# An antibody Fv against a DUF951 domain-containing protein

The binder covers a surface of β-strands and adjoining loops on a DUF951 domain-containing protein from Bacillales. The strands present aliphatic and basic side chains, while the loops include cysteine, histidine and alanine.

Target sequence: MTIPFQLGDTVQLKKPHACGANEWVVIRMGMDIRVKCARCGHSVLIPRSRFERLVRKVLARPETGGTTT

Starting Fv: VH: QVQLVQSGAEVKKPGASVKVSCRASGYTFSEDEVSWVRQAPGQGLEWMGWIVPNVGYSDYSQKLQGRVTMTTDTSTNTVYMELRTLQSDDTAVYYCARRLYPDDDSSDYKEKEVWGQGTTVTVSS VL: DVVMTQSPLSLPVTLGQPASISCRSSQSLLRDDGTSGLNWFQQGPGQSPRRLIYKASNRDSGVPDRFSGSGSGTDFTLKISRVEAEDVGVYYCMQDKHGPRTFGGGTKVEIK

Predicted structure:
Amino acid sequence: MTIPFQLGDTVQLKKPHACGANEWVVIRMGMDIRVKCARCGHSVLIPRSRFERLVRKVLARPETGGTTT
Amino acid sequence: QVQLVQSGAEVKKPGASVKVSCRASGYTFSEDEVSWVRQAPGQGLEWMGWIVPNVGYSDYSQKLQGRVTMTTDTSTNTVYMELRTLQSDDTAVYYCARRLYPDDDSSDYKEKEVWGQGTTVTVSS
Amino acid sequence: DVVMTQSPLSLPVTLGQPASISCRSSQSLLRDDGTSGLNWFQQGPGQSPRRLIYKASNRDSGVPDRFSGSGSGTDFTLKISRVEAEDVGVYYCMQDKHGPRTFGGGTKVEIK
Repeated sequence: MTIPFQLGDTVQLKKPHACGANEWVVIRMGMDIRVKCARCGHSVLIPRSRFERLVRKVLARPETGGTTT
Repeated sequence: QVQLVQSGAEVKKPGASVKVSCRASGYTFSEDEVSWVRQAPGQGLEWMGWIVPNVGYSDYSQKLQGRVTMTTDTSTNTVYMELRTLQSDDTAVYYCARRLYPDDDSSDYKEKEVWGQGTTVTVSS
Repeated sequence: DVVMTQSPLSLPVTLGQPASISCRSSQSLLRDDGTSGLNWFQQGPGQSPRRLIYKASNRDSGVPDRFSGSGSGTDFTLKISRVEAEDVGVYYCMQDKHGPRTFGGGTKVEIK
């Protein structure tokens, strides 16, 4: 089961960060996914297939406008 | 290489606001946060907050919550820090710092952190 | 907030000799991936801070190998294997495991 996610999403993973937060901002998309803890700023790079299994839900999605510059 | 160039020194009166810019010069590729850290005269370092410019997410220290706003202008590769309702104890050198990652992340955690030159803000009472 | 305690406050050193700075956190900085959220910074006189060490023991790009970090959890050490004149300045530890990030009070390194 794969929950869709995109750049800028705040996601919840199956285990919270040790700082007590479970809000991770997707800051890089690709073959690997980089997420940043919204509270302490810890960044982790996770292989895409593993990240897809770790995502519990998308908490927030910013409006992107559909373009990048 | 990447350099961070900050706006010039500011002198403000209590109650005013200041907006400091931090522009990356040179090319950057895999970006993470830009943090702001200040240092009062003769004192240590105090973390103010960070913003992730490519997604616009920011977080501020509880001490400054409600008085600080960090914004970005991605077209100019610039981050702004605005501090409102200035008091004399806001007199400090304000630094921006940017964390950068190489695109190859199969290796151990190779990070690079670049700092701006600092911006002196003086709040005269 | 996590309190970061550095010792000593002032460290007079002899050129060519080793130096060691201690940092203790009021809470564990250990993450679930086994890394610790502990950073070391150096600030020379009149200069911007420079990160030396991240995740307790990893040198930032361009940092000489005479600088090394060790420790895990709550107790951390920065070592300079052979002090050089350019190493004078104030050294800060900083934790980035817990929000908000917090710095230690600093250790001033001087050549005696």

Residues are numbered sequentially along each chain, not by an antibody convention. All structures and binding effects here come from computation rather than measurement. Each variant is made from, and compared with, the best design so far, called the incumbent.

1. There is reason to expect that heavy-chain E31D and D105P make binding neither stronger nor weaker. Unlike the glutamate, heavy-chain Asp31 in CDR-H1 lies against target Arg28 and forms a salt bridge with target Arg34. Position 105 loses marginal contacts, and light-chain Arg31 loses its hydrogen bond to target His42, perhaps offsetting the gain. Neither replacement is kept.

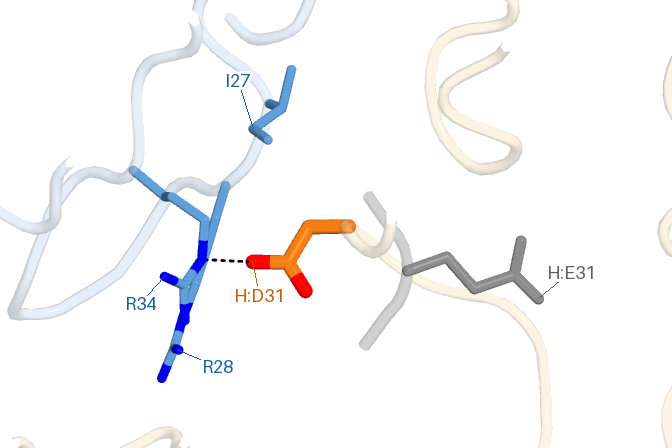
Heavy-chain E31D beside target Ile27, Arg28 and Arg34, with the old side chain gray, the new one orange and target residues blue. Here and below, any dashes link polar atoms that lie close in one sampled model; the text counts only contacts that most of the models share.

2. For heavy-chain W50Y with light-chain T35Y, the predicted verdict is an impaired binder. Heavy-chain Trp50 in CDR-H2 covers target Lys36, Ala38 and Gly41, whereas light-chain Thr35 has no lasting contact. The variant cannot be placed reliably, so loss of the broad indole surface is only a plausible cause.

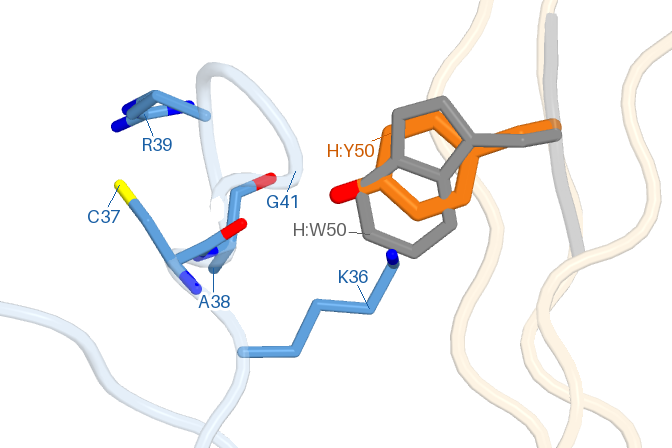
Heavy-chain W50Y, overlaid on the incumbent's pose, near target Lys36, Ala38 and Gly41.

3. With heavy-chain Y101W and D105E installed in CDR-H3, the Fv is predicted to be an equivalent binder. Tryptophan rests on target Arg34 as tyrosine does, so the larger ring appears to add little. The glutamate loses the aspartate's faint contact with target Arg34 and Leu45. The incumbent stays.

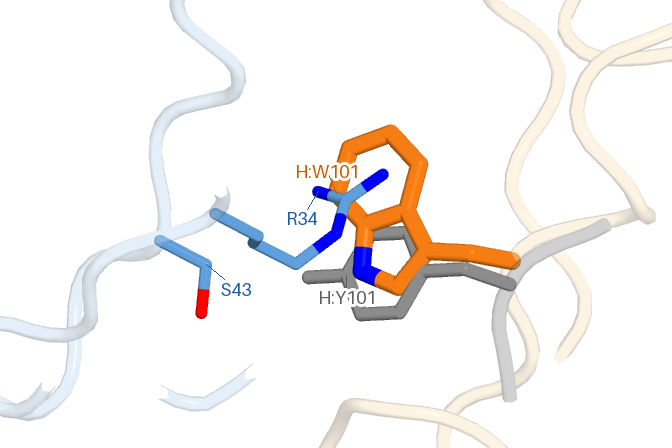
Heavy-chain Y101W beside target Arg34 and Ser43.

4. The light-chain R31E and H98N variant is dropped, with weaker computed binding. In the incumbent, light-chain Arg31 in CDR-L1 lies against target His42 and hydrogen-bonds to it, while light-chain His98 only grazes target Cys40. The arginine seems the greater loss, although no dependable structure emerges to confirm this.

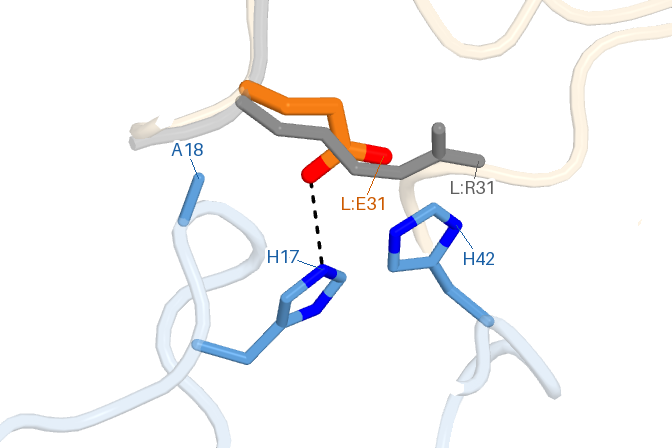
Light-chain R31E near target His17, Ala18 and His42.

5. In the heavy-chain Y101F and D103S variant, predicted recognition about equals that of the incumbent, which is retained. Phenylalanine preserves the contact with target Arg34, suggesting that the tyrosine hydroxyl is dispensable. The backbone hydrogen bond from heavy-chain residue 103 to target Arg28 fades to a slight touch without evident cost.

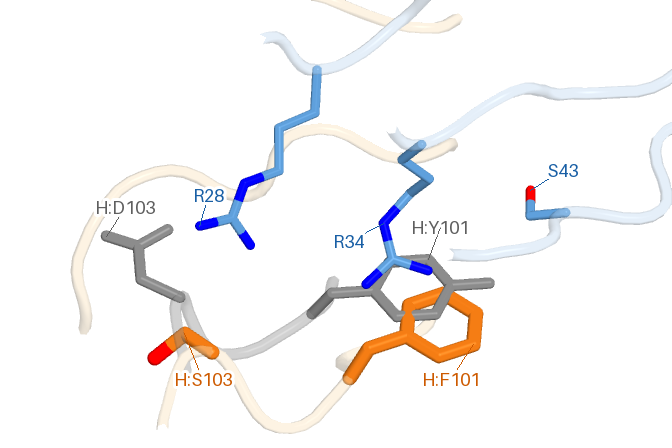
Heavy-chain Y101F and D103S with target Arg28, Arg34 and Ser43.

6. There is reason to expect that heavy-chain Y57N and Y101H weaken binding. In the incumbent, the first tyrosine covers target Val25 and Ala38, and the second meets target Arg34. Smaller, more polar side chains may serve these patches poorly, but the variant's placement is too uncertain to tell.

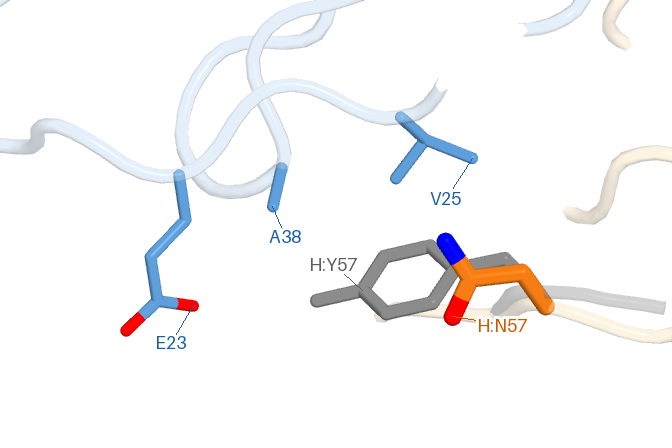
Heavy-chain Y57N, overlaid on the incumbent's pose, near target Glu23, Val25 and Ala38.

7. For heavy-chain D103K with light-chain R31Y, the computed verdict is an impaired binder. The lysine brings positive charge to a position beside target Arg28, and the tyrosine supplants the arginine that engages target His42. Either could be responsible, and there is no trustworthy model of the new contacts.

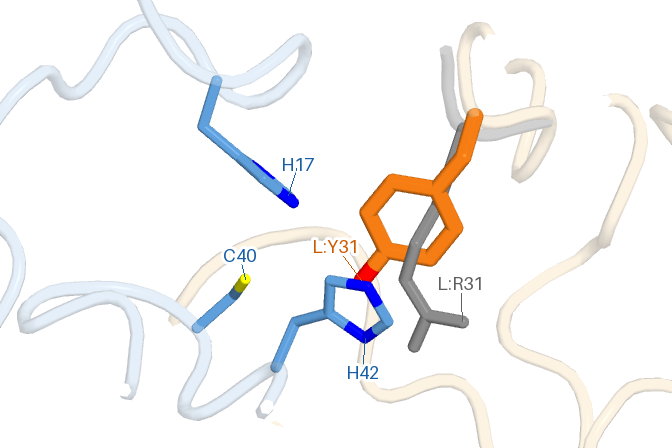
Light-chain R31Y, overlaid on the incumbent's pose, near target His17, Cys40 and His42.

8. With heavy-chain D105F and light-chain R101T installed, the Fv is expected to be an inferior binder. Light-chain Arg101 sits near target Lys36, so its removal might have eased repulsion, and heavy-chain Asp105 hardly reaches the target. These contacts do not explain the result, and the variant's own remain undetermined.

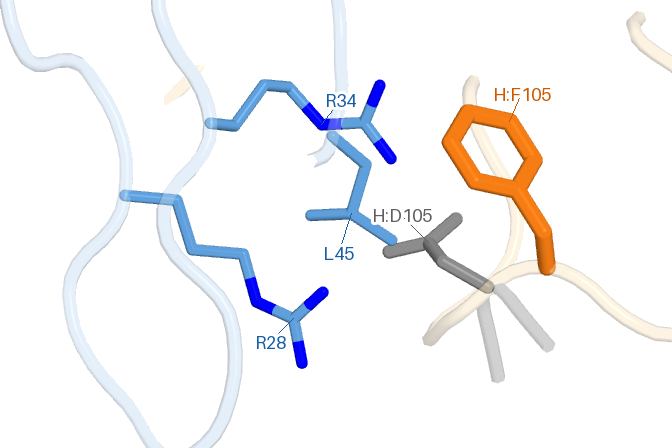
Heavy-chain D105F, overlaid on the incumbent's pose, near target Arg28, Arg34 and Leu45.

9. The heavy-chain Y57V and light-chain D32Y variant is kept as the new incumbent, with stronger predicted binding. Valine maintains the nonpolar contact with target Val25 but gives up Ala38. Light-chain Tyr32, replacing an unengaged aspartate, settles on target Pro16 and His17, and light-chain Arg31 gains target Ala18. Wider coverage of this loop probably helps, though neither replacement is tested alone.

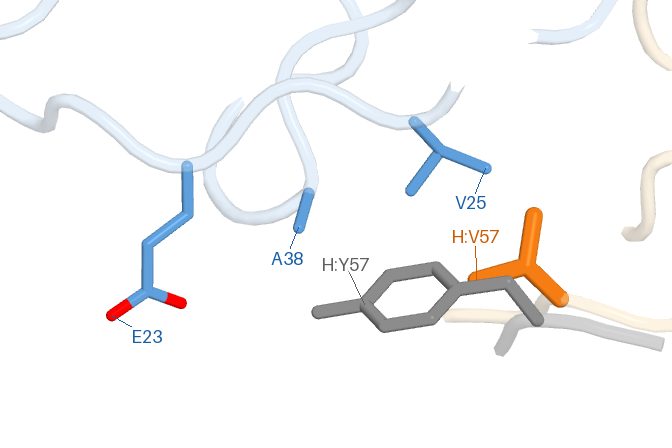
Heavy-chain Y57V beside target Glu23, Val25 and Ala38.

10. In the heavy-chain E31D, P102E and D105P variant, modelled recognition is poorer than in the incumbent. Heavy-chain Asp31 gains salt bridges to target Arg28 and Arg34, while position 102 remains unengaged. However, heavy-chain Asp105 pairs with target Arg28 in this incumbent, and proline removes that bridge. The exchange does not clearly account for the decline.

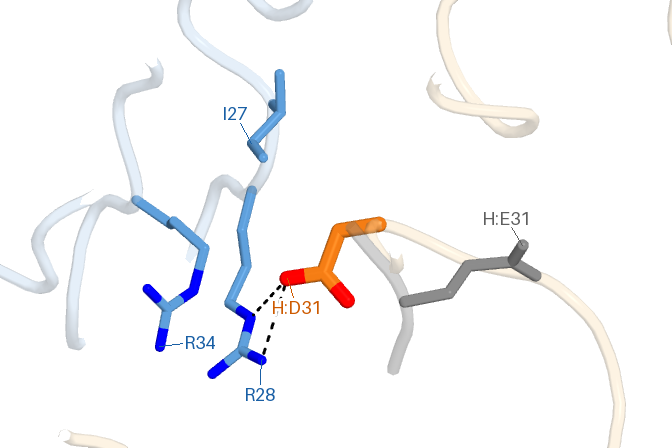
Heavy-chain E31D with target Ile27, Arg28 and Arg34.

11. There is reason to expect that heavy-chain R99K, D105P and Y109E strengthen binding, and all three are carried forward. The contacts offer little explanation. The lysine approaches the like charge of target Lys36, the proline trades a salt bridge for glancing contacts, and the glutamate loses the tyrosine's slight touch on target Arg34. Light-chain Lys97 does gain target Cys19, and proline may restrain CDR-H3 in a useful shape.

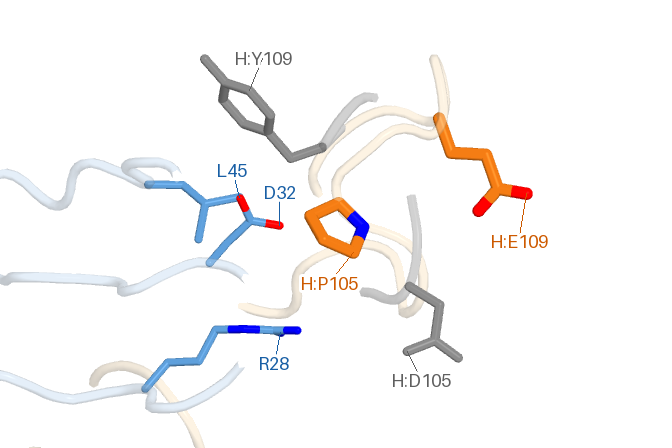
Heavy-chain D105P and Y109E, with the previous binder overlaid on the new pose, near target Arg28, Asp32 and Leu45.

12. For heavy-chain E31D and D108N with light-chain D96E, the predicted verdict is an impaired binder. The incumbent's heavy-chain Glu31 now pairs with target Arg28, and aspartate switches to target Arg34 without adding a bridge. Heavy-chain position 108 remains unengaged and light-chain position 96 still skims target Cys40, leaving the cause unclear.

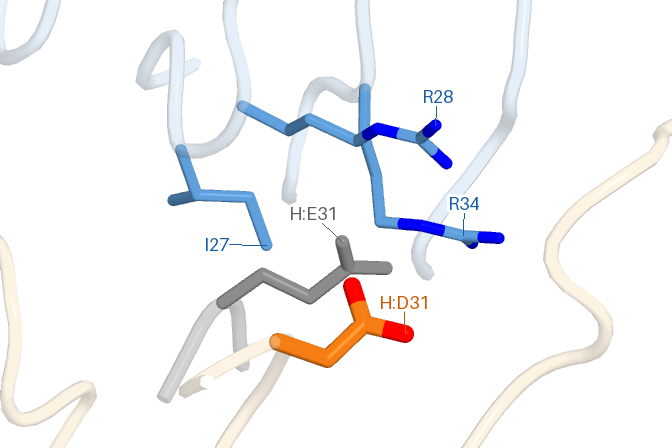
Heavy-chain E31D near target Ile27, Arg28 and Arg34.

13. With heavy-chain E31D and S106Y installed, the Fv is predicted to be a far inferior binder. The aspartate bridges both target Arg28 and Arg34, but the tyrosine newly brushes target Leu45 and Arg50, and the Fv shifts. Heavy-chain Trp50 loses target Gly41, and heavy-chain Tyr101 leaves target Arg34 for His42. The added bulk may displace the binder at a cost that new light-chain contacts cannot repay.

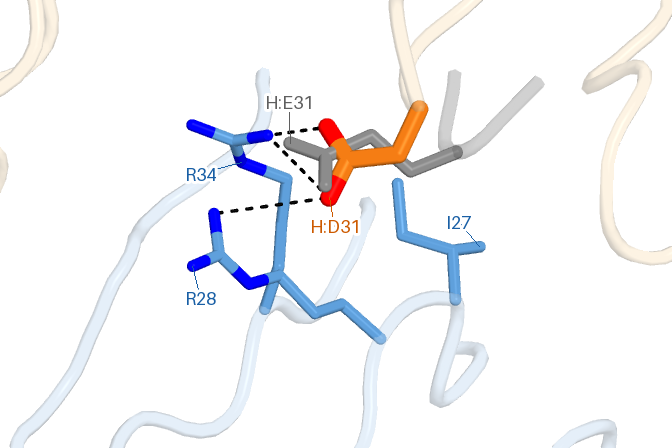
Heavy-chain E31D alongside target Ile27, Arg28 and Arg34.

14. The heavy-chain E31R and light-chain T35S variant is dropped, with far weaker computed binding. Arginine puts a positive charge where glutamate pairs with target Arg28, whereas serine merely trims a side chain at the edge of target His42. Repulsion is the likelier cause, although no reliable bound arrangement is found.

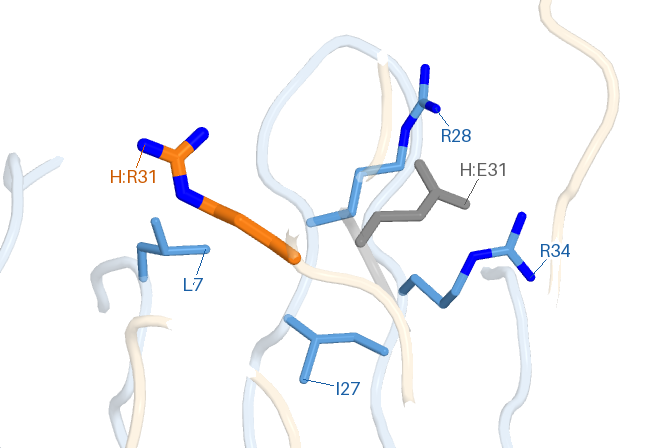
Heavy-chain E31R, overlaid on the incumbent's pose, near target Leu7, Ile27, Arg28 and Arg34.

15. In the heavy-chain D32T and D59L variant, predicted recognition is far poorer than in the incumbent. Heavy-chain Asp32 lies against target Ile27, forms a salt bridge with target Lys36 and hydrogen-bonds to target Ser43; neutral threonine retains none of this. Heavy-chain position 59 stays peripheral, so the lost network probably dominates, despite new backbone hydrogen bonds from CDR-H3.

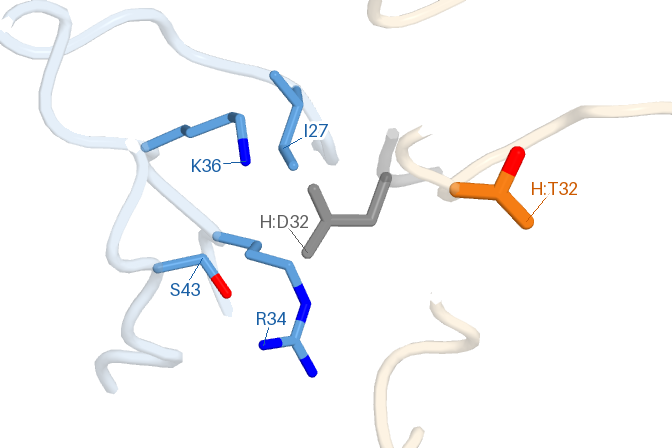
Heavy-chain D32T with target Ile27, Arg34, Lys36 and Ser43.

16. There is reason to expect that heavy-chain E31D and P102E strengthen binding, and both are kept. Where heavy-chain Glu31 pairs only with target Arg28, the shorter aspartate lies against both Arg28 and Arg34 and bridges them. Heavy-chain Glu109 also gains target Leu45. Heavy-chain Glu102, like the proline before it, makes no persistent contact, so any contribution is presumably indirect.

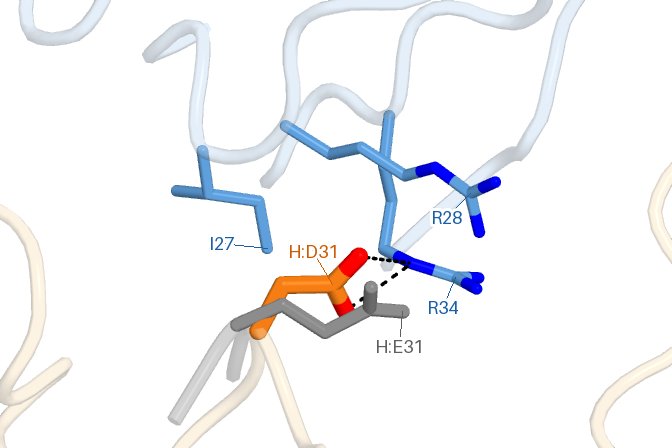
Heavy-chain E31D beside target Ile27, Arg28 and Arg34.

Variant 16 is the best design overall and is predicted to bind far better than the starting Fv, with moderate confidence in its modelled interface. It carries heavy-chain E31D, Y57V, R99K, P102E, D105P and Y109E, together with light-chain D32Y.

Final Fv: VH: QVQLVQSGAEVKKPGASVKVSCRASGYTFSDDEVSWVRQAPGQGLEWMGWIVPNVGVSDYSQKLQGRVTMTTDTSTNTVYMELRTLQSDDTAVYYCARKLYEDDPSSDEKEKEVWGQGTTVTVSS VL: DVVMTQSPLSLPVTLGQPASISCRSSQSLLRYDGTSGLNWFQQGPGQSPRRLIYKASNRDSGVPDRFSGSGSGTDFTLKISRVEAEDVGVYYCMQDKHGPRTFGGGTKVEIK

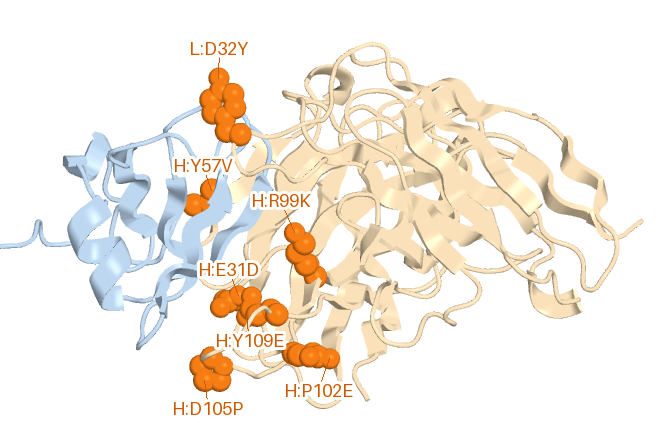
The final complex, with the target pale blue, the binder pale orange and side chains that differ from the start shown as orange spheres.

The predictions favor carboxylates opposite the target's basic strands. Heavy-chain Asp32 and Glu33 pair with target Lys36, heavy-chain Asp31 spans target Arg28 and Arg34, and heavy-chain Glu109 also pairs with that Arg34. Context matters, however: heavy-chain E31D appears in equivalent, poorer and improved variants, so extra salt bridges alone do not ensure a predicted gain.

Beside these charges, the favored design has nonpolar side chains in CDR-H2. Heavy-chain Trp50 lies over target Lys36 and Gly41, and heavy-chain Val52, Val55 and Val57 cover the patch around target Leu7, Val25 and Ile27. Heavy-chain position 101 accepts tyrosine, phenylalanine or tryptophan against target Arg34. In the final model, light-chain Arg31 and Asp33 hydrogen-bond to target His42, while light-chain Tyr32 rests on target Ala18.

The predictions argue against positive charge at heavy-chain positions 31 and 103, small polar residues at heavy-chain 57 and 101, bulk at heavy-chain 106, and loss of heavy-chain Asp32, heavy-chain Trp50 or light-chain Arg31. Each caution is an inference, since every variant changes more than one residue.